Target, a bacterial DUF4160 domain-containing protein: MAFNLKLPSLLAKMRWKVKIRDKERVEDPHFTIIRGTTTWRVGLRDGRFLDSGSWKDMPEDLRTVVQANLGRLRAAWDRMYPHNPVSGGEAGQDD

Starting binder, a nanobody: EVQLQASGGGLVQPGGSLRLSCAASGITISDYAMSWYRQAPGKQREVVATISSFGGTWYQDSVEGRFTISRDMAKNTVYLQMNSLKPEDTAVYFCNALDFPRGGLDYWGQGTQVTVSS

In silico complex, binder last:
């Protein structure tokens, strides 16, 4: 099941969403920002956009909510993808 | 060396108030998202309040309207004013500095105990 981050009501009314999709393959840990039909994938380790996009295009209160809830987003990724956790490779992998 | 020193915890009755302080050195707090987390016994650490590097604030639903995060740039210090305290607010409170989206590193302070009991 996908994880959806709760957003302030104004952002939700403006069709913003932040989620971790439940059907990802072996990809770098990321979350997805959605506005209507537009999506951006953002790395959970460093906050870099994996495709196109930039933080300057995001509402300030969206950026604040993401920063505040980064721990929740990272934990949700680790629960959904336990063999590809944010902190590194699979459990038991040598460094 | 980055240090975050949290203080201001204590024992308080329900309905009381406390102000937590997080004095930072080795960083400039305006460059970071500064957060207060708490951890009650047997529970996972949870974010309570954040003041972003951009100045915006965020609060967990259970504390919104009762807690206020603020910062004093001259003292390089972050505060958490906690009003109308409830027994469920009992926890160790931690200060955190997050360098996201620039590098993703977290800095943690030692916790300060808050106990709300009659």

The site centres on a helical stretch of the target around Gln67 and a neighbouring loop holding Asp46 and Gly47. At the start, the binder's CDR2 loop lies along the helix, while CDR3 reaches the loop and the target's Trp55. Residues are numbered sequentially along each chain, not by an antibody scheme, and every swap is in the binder. All structures and outcomes here are computed, and none comes from an assay.

## Step 1: T50Y

Q: Thr50, in CDR2, rests against the target's Ala68. Is T50Y predicted to improve, impair or maintain binding?

A: It likely impairs binding severely, and the starting design remains the running best. The variant has no reliable placement on the target. A tyrosine ring probably needs more room than the helix leaves here.

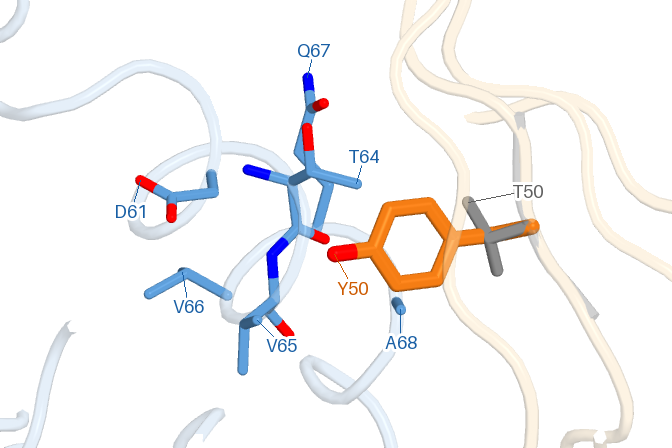
T50Y in the earlier pose near the target's Thr64, Gln67 and Ala68, with the old side chain gray, the new one orange and target residues blue. Here and below, any dashes link polar atoms that lie close in one sampled model; the discussion ignores those that don't recur across predictions.

## Step 2: S52L

Q: Ser52, also in CDR2, sits against the target's Thr64. Would you expect S52L to enhance affinity, reduce it or be neutral?

A: Predicted affinity falls sharply, and the swap is dropped. No dependable pose emerges. Leucine removes a hydroxyl and adds branched bulk, which may crowd the helix.

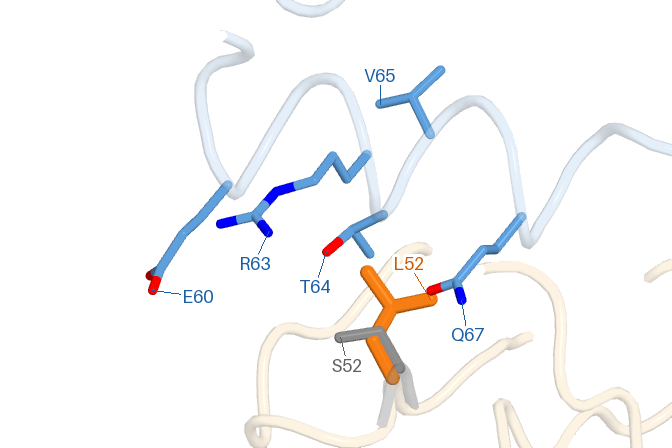
S52L in the earlier pose, near the target's Arg63, Thr64 and Gln67.

## Step 3: F100R

Q: Phe100, in CDR3, contacts the target's Asp46, Gly47 and Leu70 and makes a backbone hydrogen bond to Gln67. Is the F100R variant predicted to bind more tightly than the running best?

A: No, far less tightly, so Phe100 stays. The modelled complex becomes uncertain. Despite the nearby aspartate, this patch probably favors a hydrophobic side chain, since burying a charge is costly.

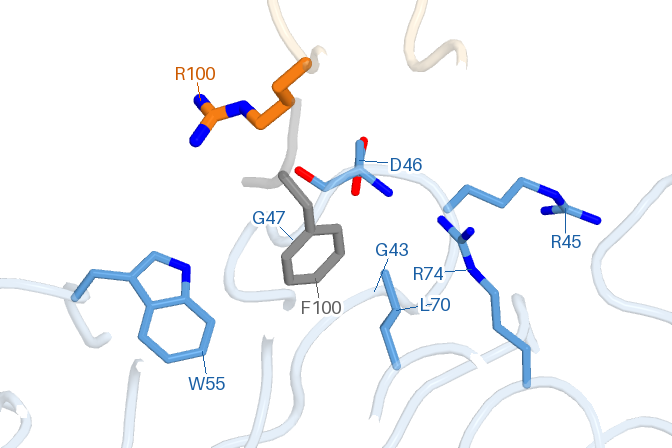
F100R in the earlier pose, near the target's Asp46, Gly47, Trp55 and Leu70.

## Step 4: S52E, L98K and F100L

Q: Ser52 touches the target's Thr64, Leu98 touches Leu70, and Phe100 spans Asp46, Gly47, Gln67 and Leu70. True or false: the S52E, L98K, F100L variant is predicted to bind less tightly than the running best.

A: True, much less tightly, and it is set aside. It finds no convincing pose. Two new charges at close contacts are a plausible cause, but the three swaps cannot be judged separately here.

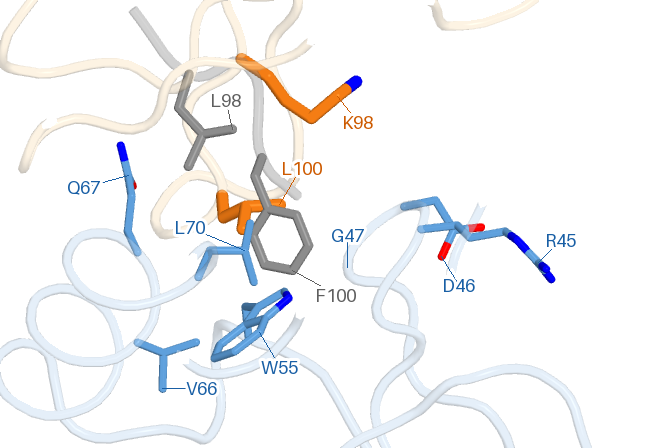
F100L and L98K, with the target's Asp46, Gly47, Trp55 and Leu70.

## Step 5: I29V, G56S and P101L

Q: Ile29 has no consistent target contact, Gly56 grazes the target's Thr64, and Pro101 lies against Gly47 and Trp55. Is it fair to expect the I29V, G56S, P101L variant to outperform the running best?

A: Yes, predicted binding improves, and it becomes the running best. Val29 still has no regular partner, Ser56 meets the target's Ala68, and Leu101 lies on Trp55 and Arg63.

The whole binder shifts. Its Tyr37 gains a hydrogen bond to the target's Arg74, its Val47 reaches Ala75 and its Ser52 meets Gln67. Its Thr50 leaves the target's Ala68, and its Trp58 leaves Val65 and Ala68. Leucine may cover Trp55 better than proline does, but the gain belongs to the three swaps as a group.

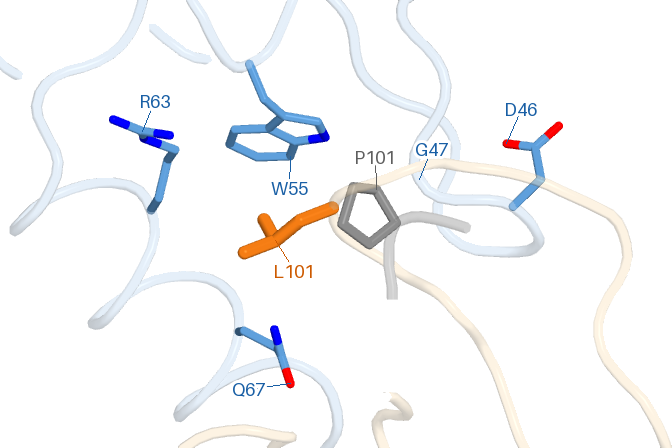
P101L, with the target's Gly47, Trp55 and Arg63.

## Step 6: S52N, W58E and L101D

Q: Ser52 touches the target's Gln67, Trp58 now covers Gly71, Arg72 and Ala75, and Leu101 contacts Trp55 and Arg63. Should S52N, W58E and L101D together improve, impair or maintain predicted binding?

A: They likely impair it heavily, and none is kept. The binder can no longer be placed reliably. Both acids replace hydrophobic residues beside target arginines, so any charge attraction may be too little to repay the lost packing. No single swap is isolated.

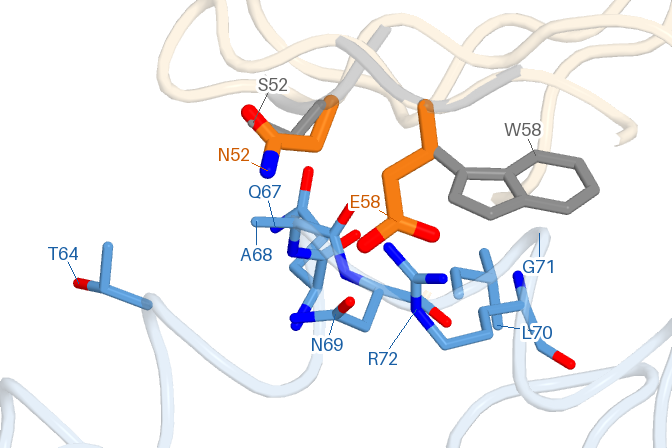
W58E and S52N in the earlier pose, near the target's Gln67, Gly71 and Arg72.

## Step 7: L105R

Q: Leu105, in CDR3, makes no lasting contact with the target. In the prediction, is L105R affinity-enhancing, affinity-reducing or affinity-neutral?

A: It is predicted to enhance affinity and joins the running best. Arg105 only brushes the target's Arg45 and Asp46. A positive charge near Asp46 may help, as may removing an unused hydrophobic side chain, but such light contacts do not settle the reason.

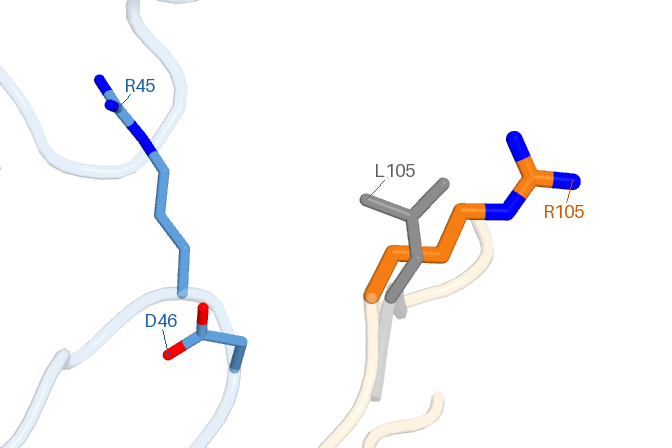
L105R, with the target's Arg45 and Asp46.

## Step 8: D106E

Q: Asp106, in CDR3, forms a salt bridge with the target's Arg74. Does the D106E variant bind more tightly than the running best in the prediction?

A: No, it is predicted to bind less tightly, so Asp106 stays. Glu106 keeps the charge but hardly reaches Arg74, and the pose moves. The binder's Thr50 regains the target's Ala68, and its Ser52 packs and hydrogen bonds with Thr64. Three framework contacts disappear: binder Tyr37 with target Arg74, binder Gln44 with target Pro85, and binder Val47 with target Ala75. The cost may lie in this wider rearrangement more than in the salt bridge alone.

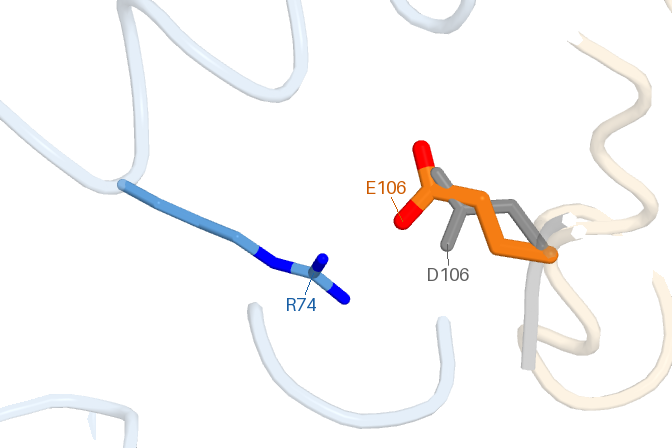
D106E beside the target's Arg74, with the old binder laid onto the new pose.

## Step 9: G103W

Q: Gly103, in CDR3, lightly touches the target's Asp46 and Arg48. True or false: the G103W variant is predicted to bind less tightly than the running best.

A: True, by a wide margin, and the swap is discarded. No trustworthy pose is found. Tryptophan may crowd the target's loop, or CDR3 may need glycine's backbone freedom to turn here.

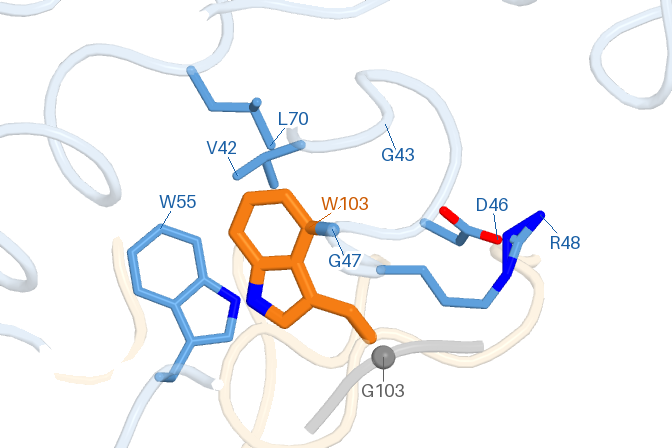
G103W, with the target's Asp46, Gly47, Arg48 and Trp55.

## Step 10: F100L

Q: Phe100 now sits among the target's Phe31, Gly47, Trp55, Val66, Gln67 and Leu70. Is the F100L variant expected to outperform the running best?

A: Yes, it is predicted to bind better and becomes the running best. Leu100 keeps the target's Gly47, Trp55, Val66 and Gln67 and adds a backbone hydrogen bond to Trp55. The binder's Phe54 gains the target's Ala68, its Leu98 gains Leu70 and its Leu101 gains Gln67, while its Ala33, Ser52 and Ser53 all lose Gln67.

A smaller side chain that is still hydrophobic probably lets the neighbouring residues settle better. This suggests that the other swaps were the trouble in step 4, although the surrounding design has changed since then.

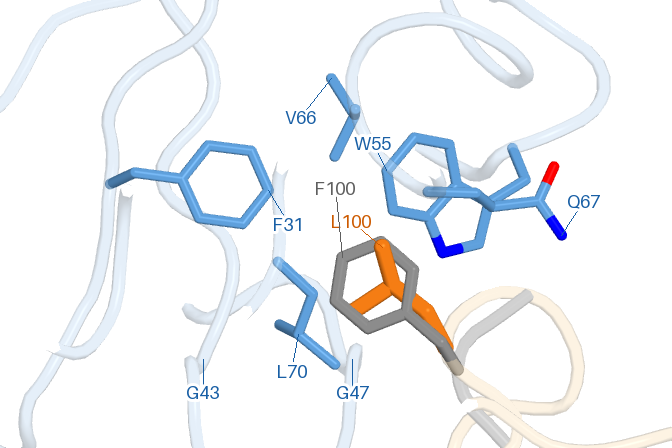
F100L, with the target's Phe31, Gly47, Trp55, Val66, Gln67 and Leu70.

## Step 11: W58Y

Q: Trp58, in CDR2, lies across the target's Gly71, Arg72 and Ala75. Is W58Y likely to improve, impair or maintain binding?

A: It likely impairs binding greatly, and Trp58 is retained. The variant's position on the target is uncertain. Glycine and alanine leave a flat stretch of helix, which tryptophan's double ring probably covers better than tyrosine's single one.

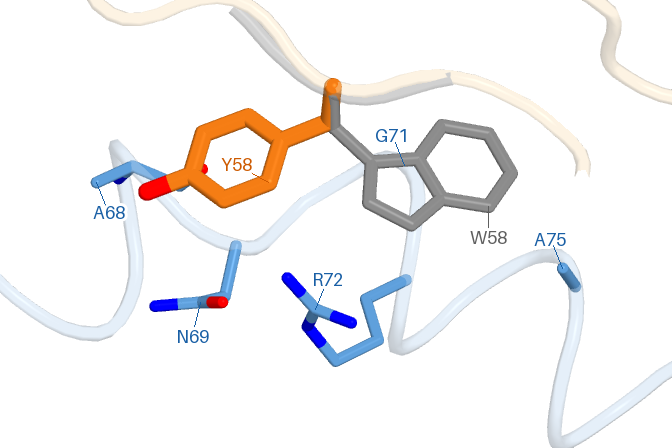
W58Y in the earlier pose, near the target's Gly71, Arg72 and Ala75.

## Step 12: G104A

Q: Gly104, in CDR3, makes a backbone-to-backbone hydrogen bond with the target's Asp46. How would you class the predicted effect of G104A: enhancing, reducing or neutral?

A: It strongly reduces predicted affinity and is not kept. Ala104 presses against the target's Asp46 and makes a backbone hydrogen bond to Arg74 in place of the original one. The binder's Val47 loses the target's Arg74, and its Asp106 stops packing on the target's Arg45. Even one methyl group seems to upset the close fit of the two backbones.

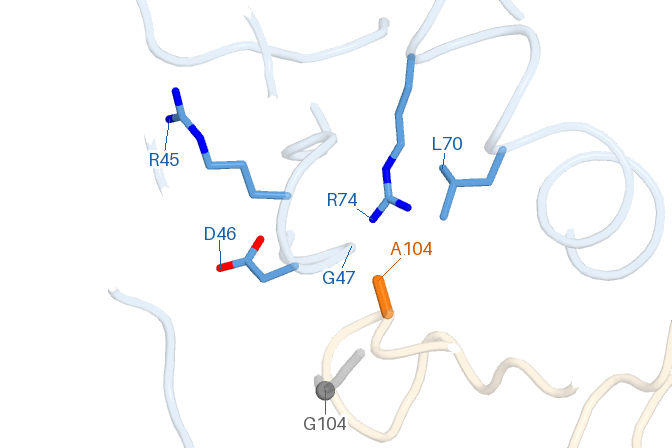
G104A near the target's Arg45, Asp46 and Arg74, with the old binder laid onto the new pose.

## Step 13: D106Y

Q: Besides its salt bridge to the target's Arg74, Asp106 packs on the target's Arg45 and shares a backbone hydrogen bond with it. Is the D106Y variant predicted to bind more tightly than the running best?

A: No, about as tightly, and the running best keeps Asp106. Tyr106 trades those contacts for packing on the target's Asp46. The binder's own Arg45 gains a backbone hydrogen bond to the target's Ser87, while its Gln44 loses a hydrogen bond to Pro82 and its Leu100 leaves Gly47. Gains and losses appear to balance, so the salt bridge does not look essential.

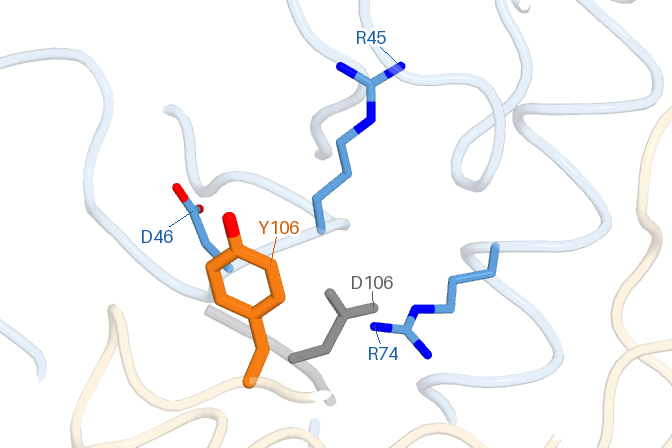
D106Y, with the target's Arg45, Asp46 and Arg74.

## Step 14: S56R, W58Y and L98E

Q: Ser56 skims the target's Ala68, Trp58 covers Gly71, Arg72 and Ala75, and Leu98 contacts Arg45, Asp46 and Leu70. True or false: the S56R, W58Y, L98E variant is predicted to bind less tightly than the running best.

A: True, far less tightly, and all three swaps are dropped. No clear pose results. W58Y does similar damage alone in step 11, so this step says little about the other two.

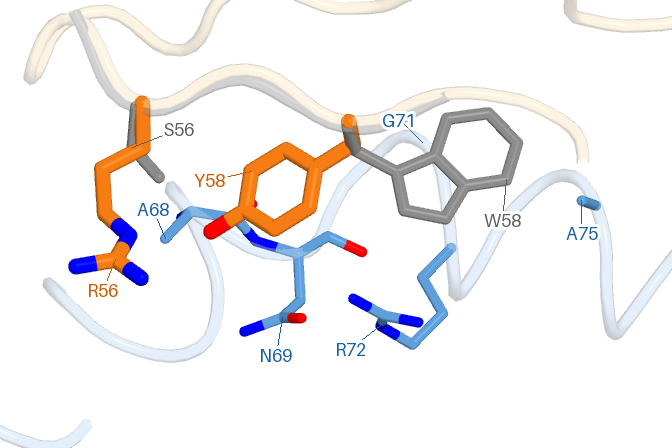
W58Y and S56R in the earlier pose, near the target's Ala68, Gly71, Arg72 and Ala75.

## Step 15: T50Y

Q: In the current pose, Thr50 only grazes the target's Gly71. Is it reasonable to expect T50Y to outperform the running best in this setting?

A: No, it is predicted to underperform badly, and Thr50 stays. As in step 1, the binder has no reliable placement. A light contact need not mean spare room, and the ring probably still crowds the interface.

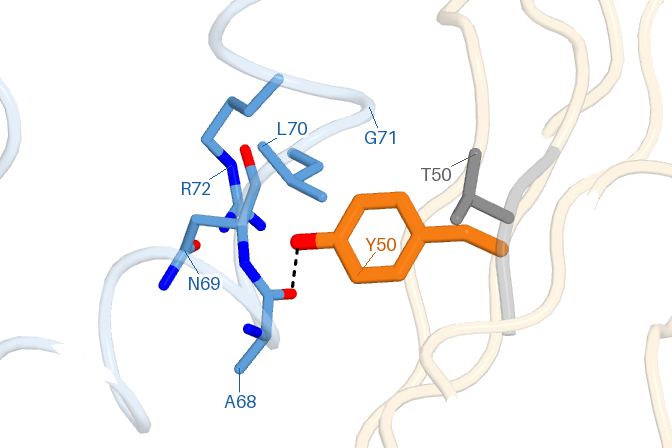
T50Y, with the target's Ala68, Gly71 and Arg72.

## Step 16: L98E, L100F and G104D

Q: Leu98 contacts the target's Arg45, Asp46 and Leu70. Leu100 sits among Gly47, Trp55, Val66 and Gln67, and Gly104 hydrogen bonds to Asp46. Do L98E, L100F and G104D together improve, impair or maintain predicted binding?

A: They likely impair it severely, leaving the running best unchanged. The modelled complex is unreliable. The variant puts two acids near the target's Asp46, reverses step 10 and removes a sensitive glycine. Any of these could contribute.

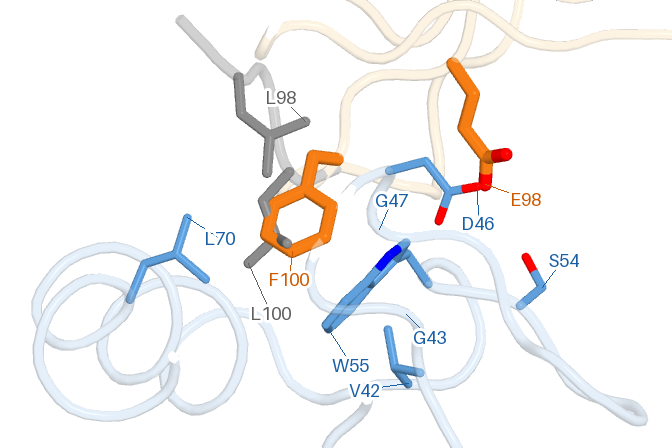
L100F and L98E, with the target's Asp46, Gly47, Trp55 and Leu70.

## Step 17: L98N

Q: Leu98 lies between the target's Arg45, Asp46 and Leu70. Is L98N expected to be affinity-enhancing, affinity-reducing or affinity-neutral?

A: It is predicted to reduce affinity greatly, and Leu98 stays. The variant has no well-defined pose. Asparagine is close to leucine in size but polar, so hydrophobic contact with Leu70 probably matters. The variants carrying lysine or glutamate here fit that reading, though they include other swaps.

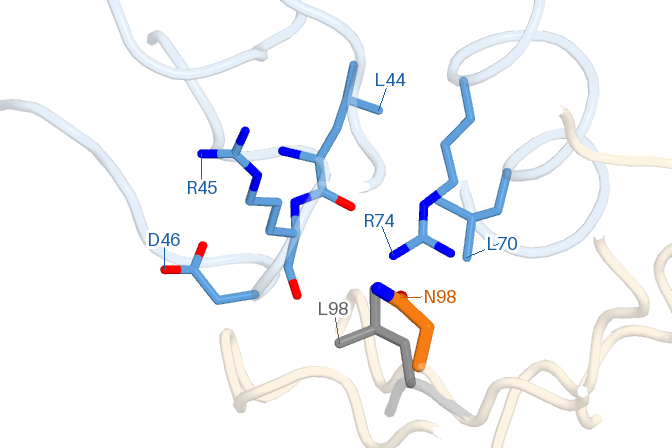
L98N in the earlier pose, near the target's Arg45, Asp46 and Leu70.

## The resulting design

The overall best comes from step 10 and carries I29V, G56S, F100L, P101L and L105R. It is predicted to bind far better than the starting design, with a confidently modelled interface.

Its sequence: EVQLQASGGGLVQPGGSLRLSCAASGITVSDYAMSWYRQAPGKQREVVATISSFGSTWYQDSVEGRFTISRDMAKNTVYLQMNSLKPEDTAVYFCNALDLLRGGRDYWGQGTQVTVSS

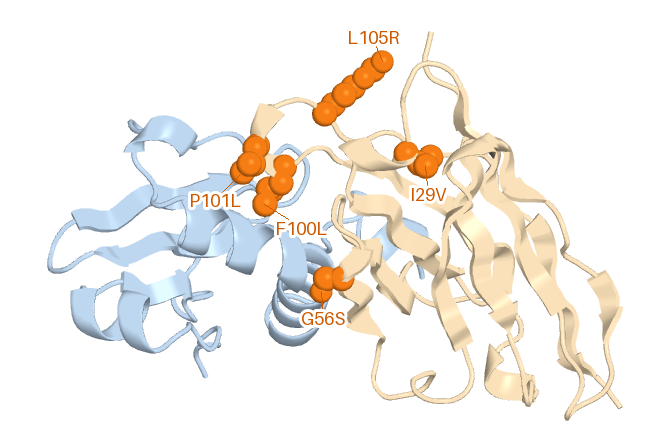
The final complex, with the target pale blue, the binder pale orange and the side chains that differ from the start as orange spheres.

## What this target wants

The predictions favor a hydrophobic CDR3 core. The binder's Leu98 covers the target's Leu70, its Leu100 fits among Gly47, Trp55, Val66 and Gln67, and its Leu101 lies on Trp55, Arg63 and Gln67. At position 100, leucine does better than phenylalanine, and arginine does far worse. The evidence for Leu101 comes only from grouped swaps.

Along the target's helix, they favor tryptophan at binder position 58, over Gly71, Arg72 and Ala75, and small residues at 50 and 52. The binder's Phe54 also packs on this helix, though no swap tests it.

Beside the target's Asp46, they favor glycine at binder positions 103 and 104 and arginine over leucine at 105. At 106, aspartate pairs with the target's Arg74, tyrosine does about as well, and glutamate does worse. The binder's Tyr37 and Asn96 also hydrogen bond to Arg74, and its framework reaches the target's loop from Pro82 to Ser87. These contacts are likewise not tested directly.

The predictions argue against bulk at binder positions 50, 52 and 103, even a methyl group at 104, a smaller ring at 58, and polar or charged replacements in the leucine core.